Mutating a nanobody against a HIT family protein

The target was a HIT family protein: MACFICEKHKGQINQPPGGYILEDEYWLVCHFPFQQAVLGQLVVESKRHFLDFSEMTLEEAQSYGVLMKRLYSALKQLKDYERIYSLMLLEGIPHFHVHLIPRDSNIRTKGIEFLSQNYSCDEEKACEFAIKMRKLLCK

The starting binder was this nanobody, numbered sequentially rather than by an antibody scheme: QLQLVESGGGLVQAGGSMRLSCAASGTIEYYEVGWHRQAPGKQRELVAKIFGSSTDYDDSVKGRFTISRDNTKNTVYLQMNSLKVEDTAVYYCAAENGEIRLSYYWGQGTQVTVSS

This is the structural model for those sequences.
């Protein structure tokens, strides 16, 4: 079955900037490619191939809430973001994944207008961000 | 901002083959890339698309057209075999951010003319 995220998890796609930030029993977390991301934009990807919340196991659902709390807290430790958007559309890749898209207080646009713009960031800064997040989330 | 340039179009006799190329100015690994075509007097229609190793084709071209990608060259190809006069159109390459789907990047198009 051809699925971009399944291929990515099998190592068939170039590694995310700075490598994966977190891996647990159910989830993988990485920085989105710097060519297409706001600096600090993370992607939470399920290890199991399923579409949305309706198909989660109870264990996956419980672990997801804890994971999201950990990720939001860690992001806010690195920078005092005004908002961190969670975005799940699943139109291109029907495999559970959520973008965490941070918005700095200095950014004029908000909400849908902000989310609809094309972003990029510096490759080295994306890698450094991923490394800092990994250290922060690892004891 | 991603730039796309199509090439490989031209005149070909019915039954013949042609390969279109879509060269991108940067990495396309995280883009869904598609070929669209617009025949005279018709609306632009999706012909084939690829994201990772996943492909999808319009029924009118299944078995005759093959989409593929070379991420090291940032290029997507459309191999067109058993061409029919009905395949005559301007062919456009488009890339969409495969995770967010809020914007497309389009090429300028390349003319494909199939003569009987």
């Amino acid at each position: 079955m051809a699925c971009f995220i399944c291929e990515k998890h099998k190592g068939q796609i170039n590694q995310p900037p700075g490598g994966y930030i977190l891996e647990d029993e159910y989830w993988l977390v990485c920085h989105f490619p710097f060519q297409q991301a706001v600096l600090g934009q993370l992607v939470v990807e399920s290890k199991r191939h399923f579409l949305d919340f309706s198909e989660m196991t109870l264990e996956e659902a419980q672990s997801y809430g804890v994971l999201m709390k950990r990720l939001y807290s860690a992001l806010k430790q690195l920078k005092d973001y005004e908002r961190i958007y969670s975005l799940m559309l699943l139109e291109g890749i029907p495999h559970f994944h959520v973008h965490l898209i941070p918005r700095d207080s200095n950014i004029r646009t908000k909400g849908i207008e902000f989310l609809s713009q094309n972003y990029s960031c510096d490759e080295e800064k994306a890698c450094e961000f991923a490394i800092k997040m990994r250290k922060l989330l690892c004891k | 901002q991603l730039q796309l340039v199509e090439s490989g179009g031209g005149l070909v006799q019915a039954g013949g083959s042609m390969r279109l190329s879509c060269a991108a100015s940067g990495t396309i690994e995280y883009y869904e890339v598609g070929w669209h075509r617009q025949a005279p007097g018709k609306q632009r229609e999706l012909v084939a698309k690829i994201f990772g190793s996943s492909t999808d084709y319009d029924d009118s071209v299944k078995g005759r057209f093959t989409i593929s990608r070379d991420n090291t060259k940032n290029t997507v190809y459309l191999q067109m075999n058993s061409l029919k006069v009905e395949d005559t159109a301007v062919y456009y390459c488009a890339a969409e951010n495969g995770e967010i789907r809020l914007s497309y990047y389009w090429g300028q198009g390349t003319q494909v003319t199939v003569s009987s």

All structures and binding changes here were computed predictions, not measurements.

Trial 1 changed the binder from Y to N at position 30 and G to Y at position 52. These substitutions greatly reduced predicted affinity. Y30, in CDR1, had rested against target F4, I13, F32 and P33 and hydrogen-bonded to target K8, while G52, in CDR2, had grazed target F4 and E7. The variant could not be placed reliably, so lost aromatic packing and crowding at position 52 were only possible causes. The starting design remained the parent, the best design so far.

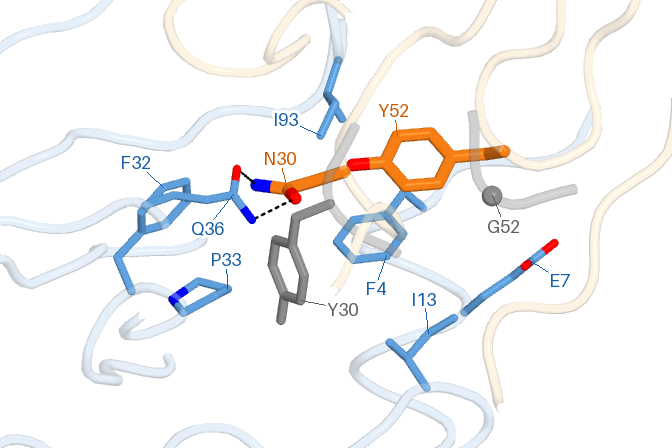
Y to N at position 30 and G to Y at position 52 near target F4, E7, I13 and F32, with old side chains gray, new ones orange and target residues blue. Throughout, dashed lines are the polar contacts of just the one model drawn; the discussion ignores those that don't recur across predictions.

Trial 2 made E to N at position 29 and Y to M at position 30. The predicted verdict was an impaired binder. E29 had lain against target I13 and N14, hydrogen-bonding to the latter's side chain and backbone. Again no dependable pose emerged. The shorter asparagine may have missed those bonds, and flexible methionine may have replaced the flat ring poorly. Neither mutation was kept.

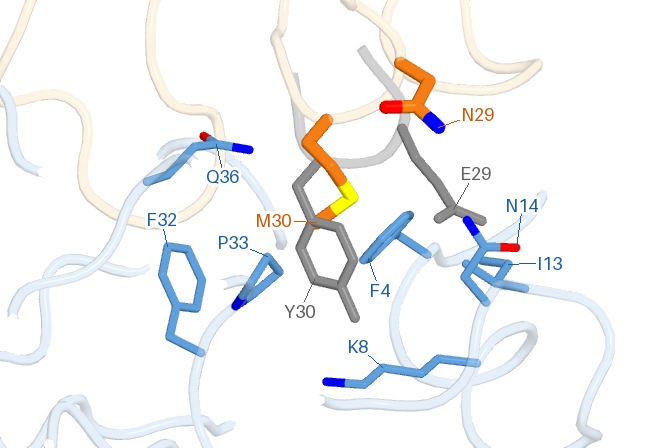
E to N at position 29 and Y to M at position 30 near target F4, I13, N14 and F32.

Trial 3 made E to W at position 99 and L to I at position 102, both in CDR3. Relative to the parent, the pair was predicted to favor complex formation. E99 had hydrogen-bonded to target H97 and H99, but its charge sat beside nonpolar target F32 and I93 and near the like charge of target E45. W99 contacted target F4, I5, F32, I93, H97 and H99, plausibly filling a largely hydrophobic pocket while removing the repulsion. L102 had leaned on target S116, which I102 only brushed. Elsewhere, binder Y30 lost its hydrogen bond to target K8. Both mutations were carried forward.

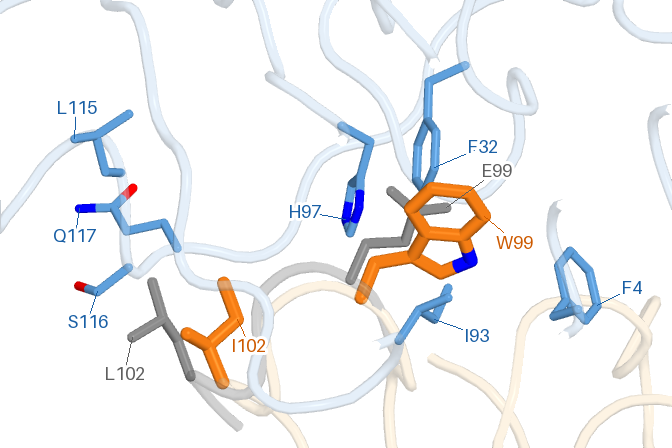
E to W at position 99 and L to I at position 102 near target F4, F32, I93 and S116.

Trial 4 made S to M at position 54 and R to T at position 101. Under these mutations, the modelled interface became stronger. In CDR2, S54 had scarcely reached target M1 and A2, whereas M54 lay along target A2, C3 and F4. In CDR3, R101 had no stable partner, while the compact T101 settled against target S116. Either new contact could have helped, and the variant became the parent.

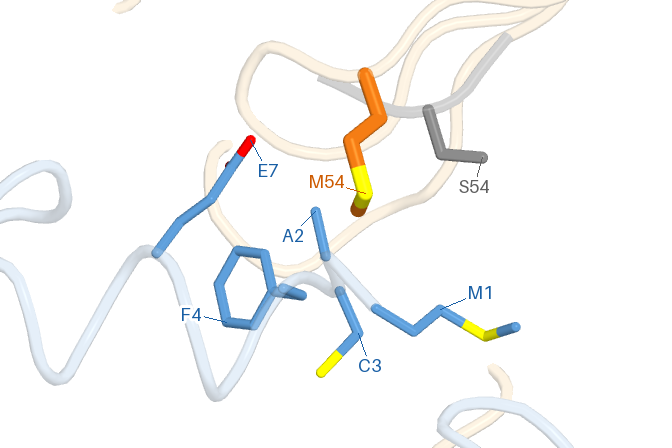
S to M at position 54 near target A2, C3 and F4.

Trial 5 made M to S at position 54 and I to L at position 102. The pair could be thought of as roughly neutral for predicted binding. S54 traded methionine's packing for contact with target M1 and A2, including a hydrogen bond to the A2 backbone, and binder T101 gained a bond to target N118. These gains may have offset the loss. Neither residue at position 102 held a lasting contact. The parent was retained.

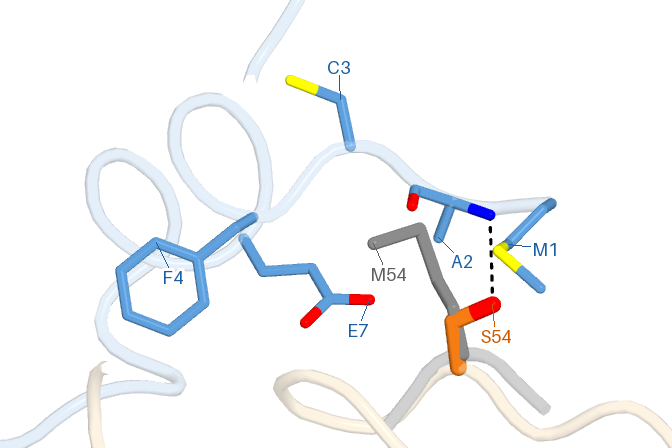
M to S at position 54 near target M1, A2 and F4.

Trial 6 made T to N at position 101 and Y to K at position 105. Predicted binding was worse than the parent's. N101 gave up threonine's contact with target S116 and only skimmed target E91. Further along CDR3, Y105 had lightly touched target N118, and K105 found no consistent partner. Either loss may have mattered, and both mutations were dropped.

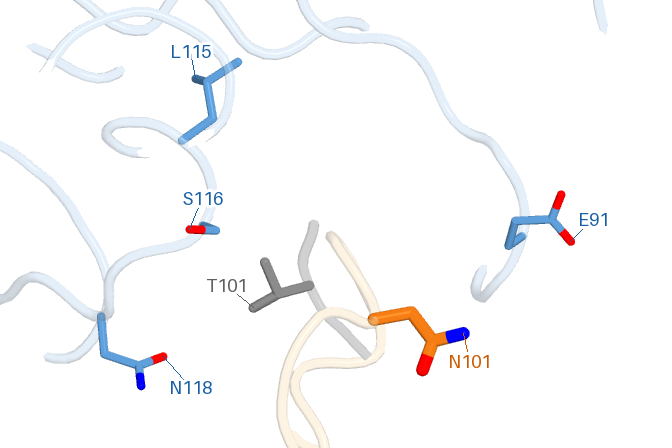
T to N at position 101 near target E91 and S116.

Trial 7 made Y to W at position 31 and W to F at position 99. The substitutions sharply reduced predicted affinity. Y31, in CDR1, had contacted target Q36, and W99 had spanned the pocket around target F4, F32 and I93. Phenylalanine may have underfilled that pocket, or W31 may have been too bulky, but there was no trustworthy pose to decide. The parent stood.

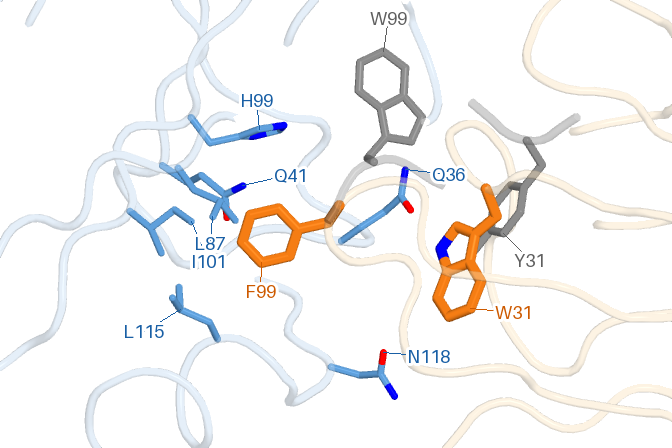
Y to W at position 31 and W to F at position 99, with target Q36, L87 and H99.

Trial 8 made W to G at position 99 and T to R at position 101. The computed verdict was a severely impaired binder. Neither new residue kept a steady hold, so the tryptophan's pocket contacts and the threonine's contact with target S116 vanished. The backbone of binder S53 also lost its hydrogen bond to target E7. New contacts with target Q36 and N118 apparently could not compensate, and the variant was discarded.

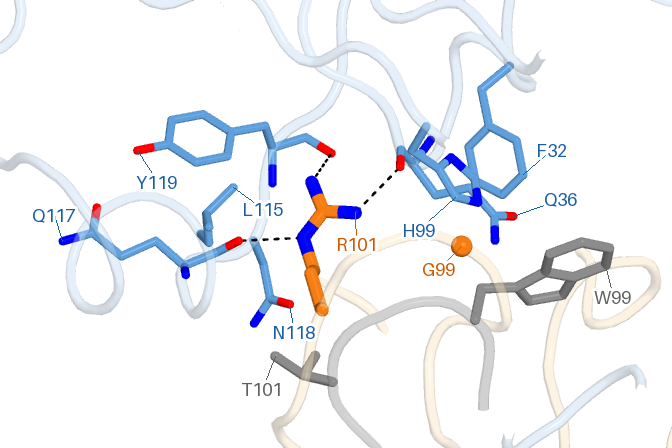
W to G at position 99 and T to R at position 101, with target F32, H99 and N118.

Trial 9 made M to S at position 54 and G to P at position 98. Relative to the parent, these mutations favored complex formation in the prediction. S54 met target M1 and A2 and hydrogen-bonded to the target's A2 backbone and E7. In CDR3, G98 had hardly reached target G92, whereas P98 nestled against target G92 and I93. Binder K49 and D56 also gained contact with target M1. Proline adds nonpolar surface and stiffens a loop, and since the same serine had been part of a neutral pair in trial 5, proline was the likelier contributor, though it was not tested alone. Both mutations were kept.

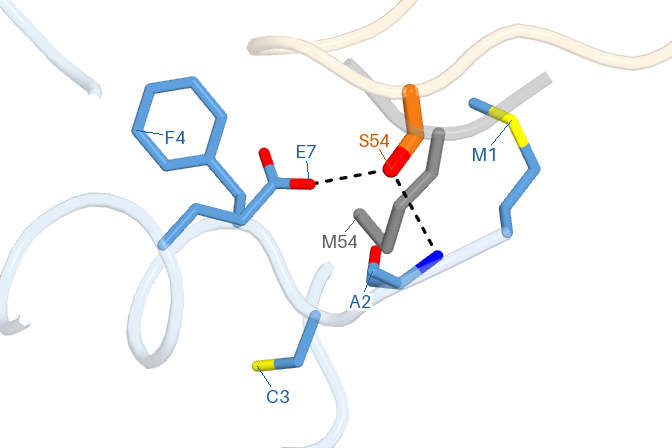
M to S at position 54 near target M1, A2 and E7.

Trial 10 made W to G at position 99 and I to L at position 102. Under this pair, the predicted interface became far weaker. W99 had occupied the hydrophobic pocket and I102 had touched target E91, but the variant had no reliable placement. Because leucine had been tolerated in trial 5, removing the tryptophan ring was the more probable cause. The parent was unchanged.

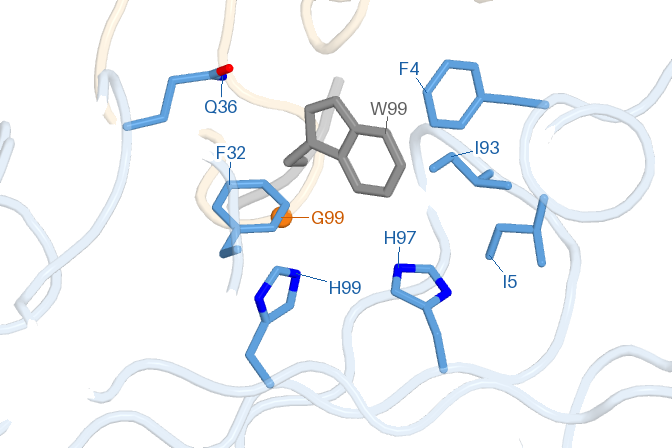
W to G at position 99 near target F4, I5, F32, I93 and H97.

Trial 11 made Y to F at position 31 and T to L at position 101. This amounted to a roughly neutral change in expected binding. Lacking the hydroxyl, F31 only grazed target Q36, although binder N97 gained a hydrogen bond to it. L101 replaced threonine's hydrogen bond to the target S116 backbone with packing, and binder D56 left target M1. The exchanges seemed to balance, and neither mutation was adopted.

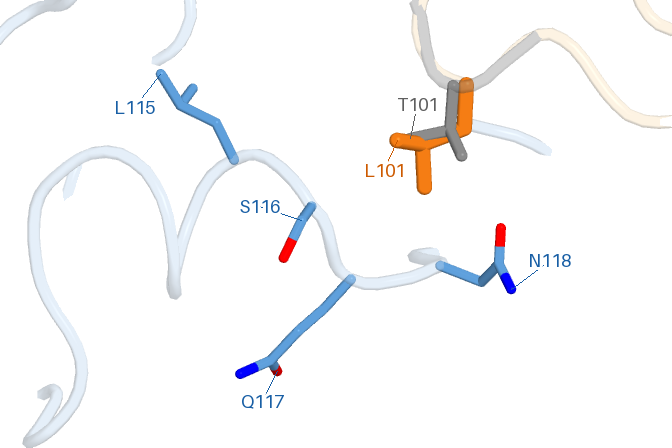
T to L at position 101 near target L115 and S116.

Trial 12 made S to T at position 53 and I to L at position 102. Computed binding was better than the parent's. In CDR2, T53 preserved serine's backbone and side-chain hydrogen bonds to target E7 and added packing against it, plausibly through its extra methyl group. L102 touched target E91 as isoleucine had, and binder W99 regained contact with target H99. The two effects were not separated, and the variant became the parent.

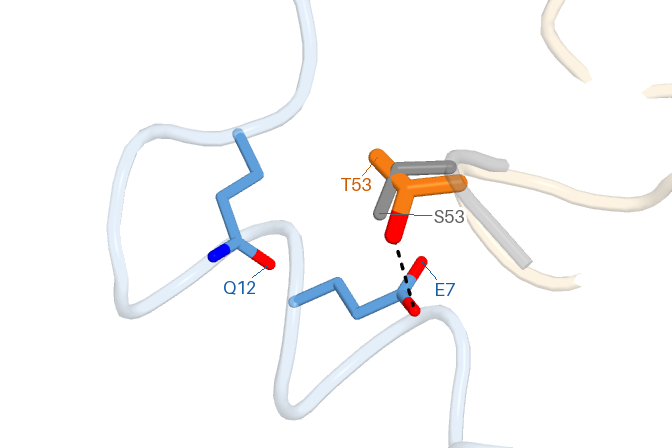
S to T at position 53 near target E7 and Q12.

Trial 13 made T to Y at position 27 and T to N at position 53. The substitutions were about neutral for predicted affinity. In CDR1, Y27 rested on target Q35 as threonine had. N53 kept the backbone hydrogen bond to target E7 but exchanged its other E7 contacts for a bond to the target Q12 backbone, perhaps an even trade. The parent was retained.

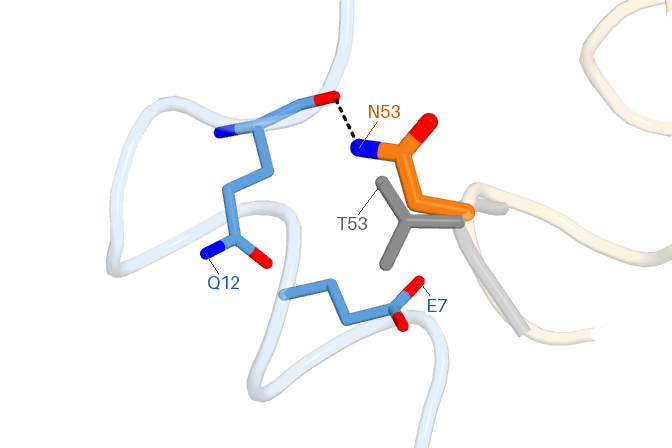
T to N at position 53 near target E7 and Q12.

Trial 14 made Y to L at position 30 and E to L at position 32. The pair was a large downgrade to predicted binding. Y30 had covered target F4, I13, F32 and P33, while binder E32 had only brushed target M1. No credible pose was found. As with methionine, hydrophobicity alone may not have replaced the ring, though the lost charge could also have mattered. Both mutations were rejected.

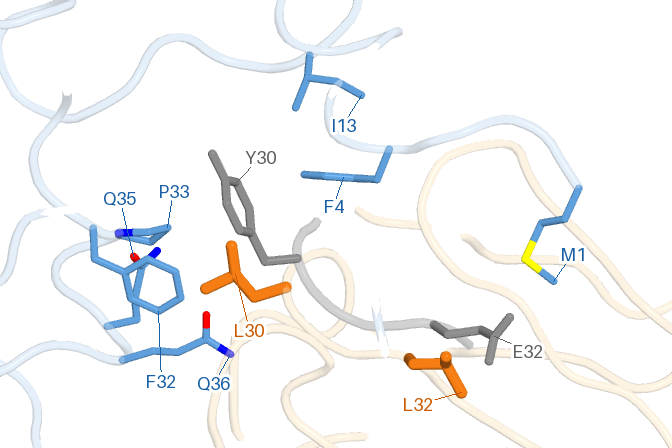
Y to L at position 30 and E to L at position 32 near target M1, F4, I13 and F32.

Trial 15 made D to L at position 56 and P to I at position 98. Relative to the parent, the pair was predicted to disfavor complex formation. In CDR2, L56 lost aspartate's contact with target M1, and binder K49 lost its hold there too. I98 still lay against target G92 and I93 but lacked the parent's backbone-to-backbone hydrogen bond with G92, suggesting that proline had helped shape the loop. Binder L102 also left target E91, and new bonds to target N118 apparently fell short of compensating. The parent stood.

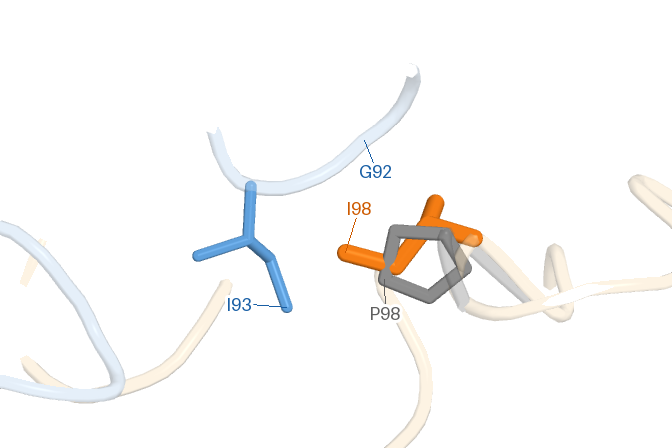
P to I at position 98 near target G92 and I93.

The best design came from trial 12 and was predicted to bind far better than the start, with a confidently modelled interface. It carried S to T at position 53, G to P at position 98, E to W at position 99 and R to T at position 101: QLQLVESGGGLVQAGGSMRLSCAASGTIEYYEVGWHRQAPGKQRELVAKIFGTSTDYDDSVKGRFTISRDNTKNTVYLQMNSLKVEDTAVYYCAAENPWITLSYYWGQGTQVTVSS

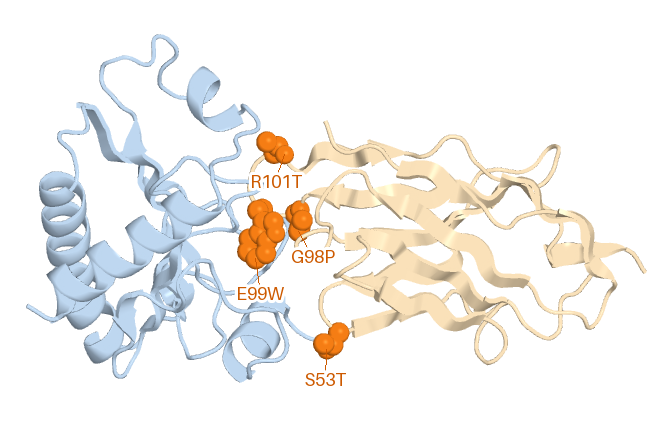
The final complex, with the target pale blue, the binder pale orange and side chains that differ from the start as orange spheres.

The predictions favored two aromatic anchors on the binder: tryptophan at position 99, in the pocket lined by target F4, I5, F32, I93, H97 and H99, and tyrosine at position 30, against target F4, I13, F32 and P33. Around them, they favored a rigid proline at position 98, a small hydrogen-bonding residue at position 53 facing target E7, and keeping binder E29 and D56 beside target N14 and M1, respectively. Binder positions 27, 54 and 102 appeared more permissive, and position 101 accepted threonine or leucine. The main thing to avoid was replacing either anchor with a smaller or nonaromatic side chain. Every such variant lost predicted binding, although each also carried a second mutation.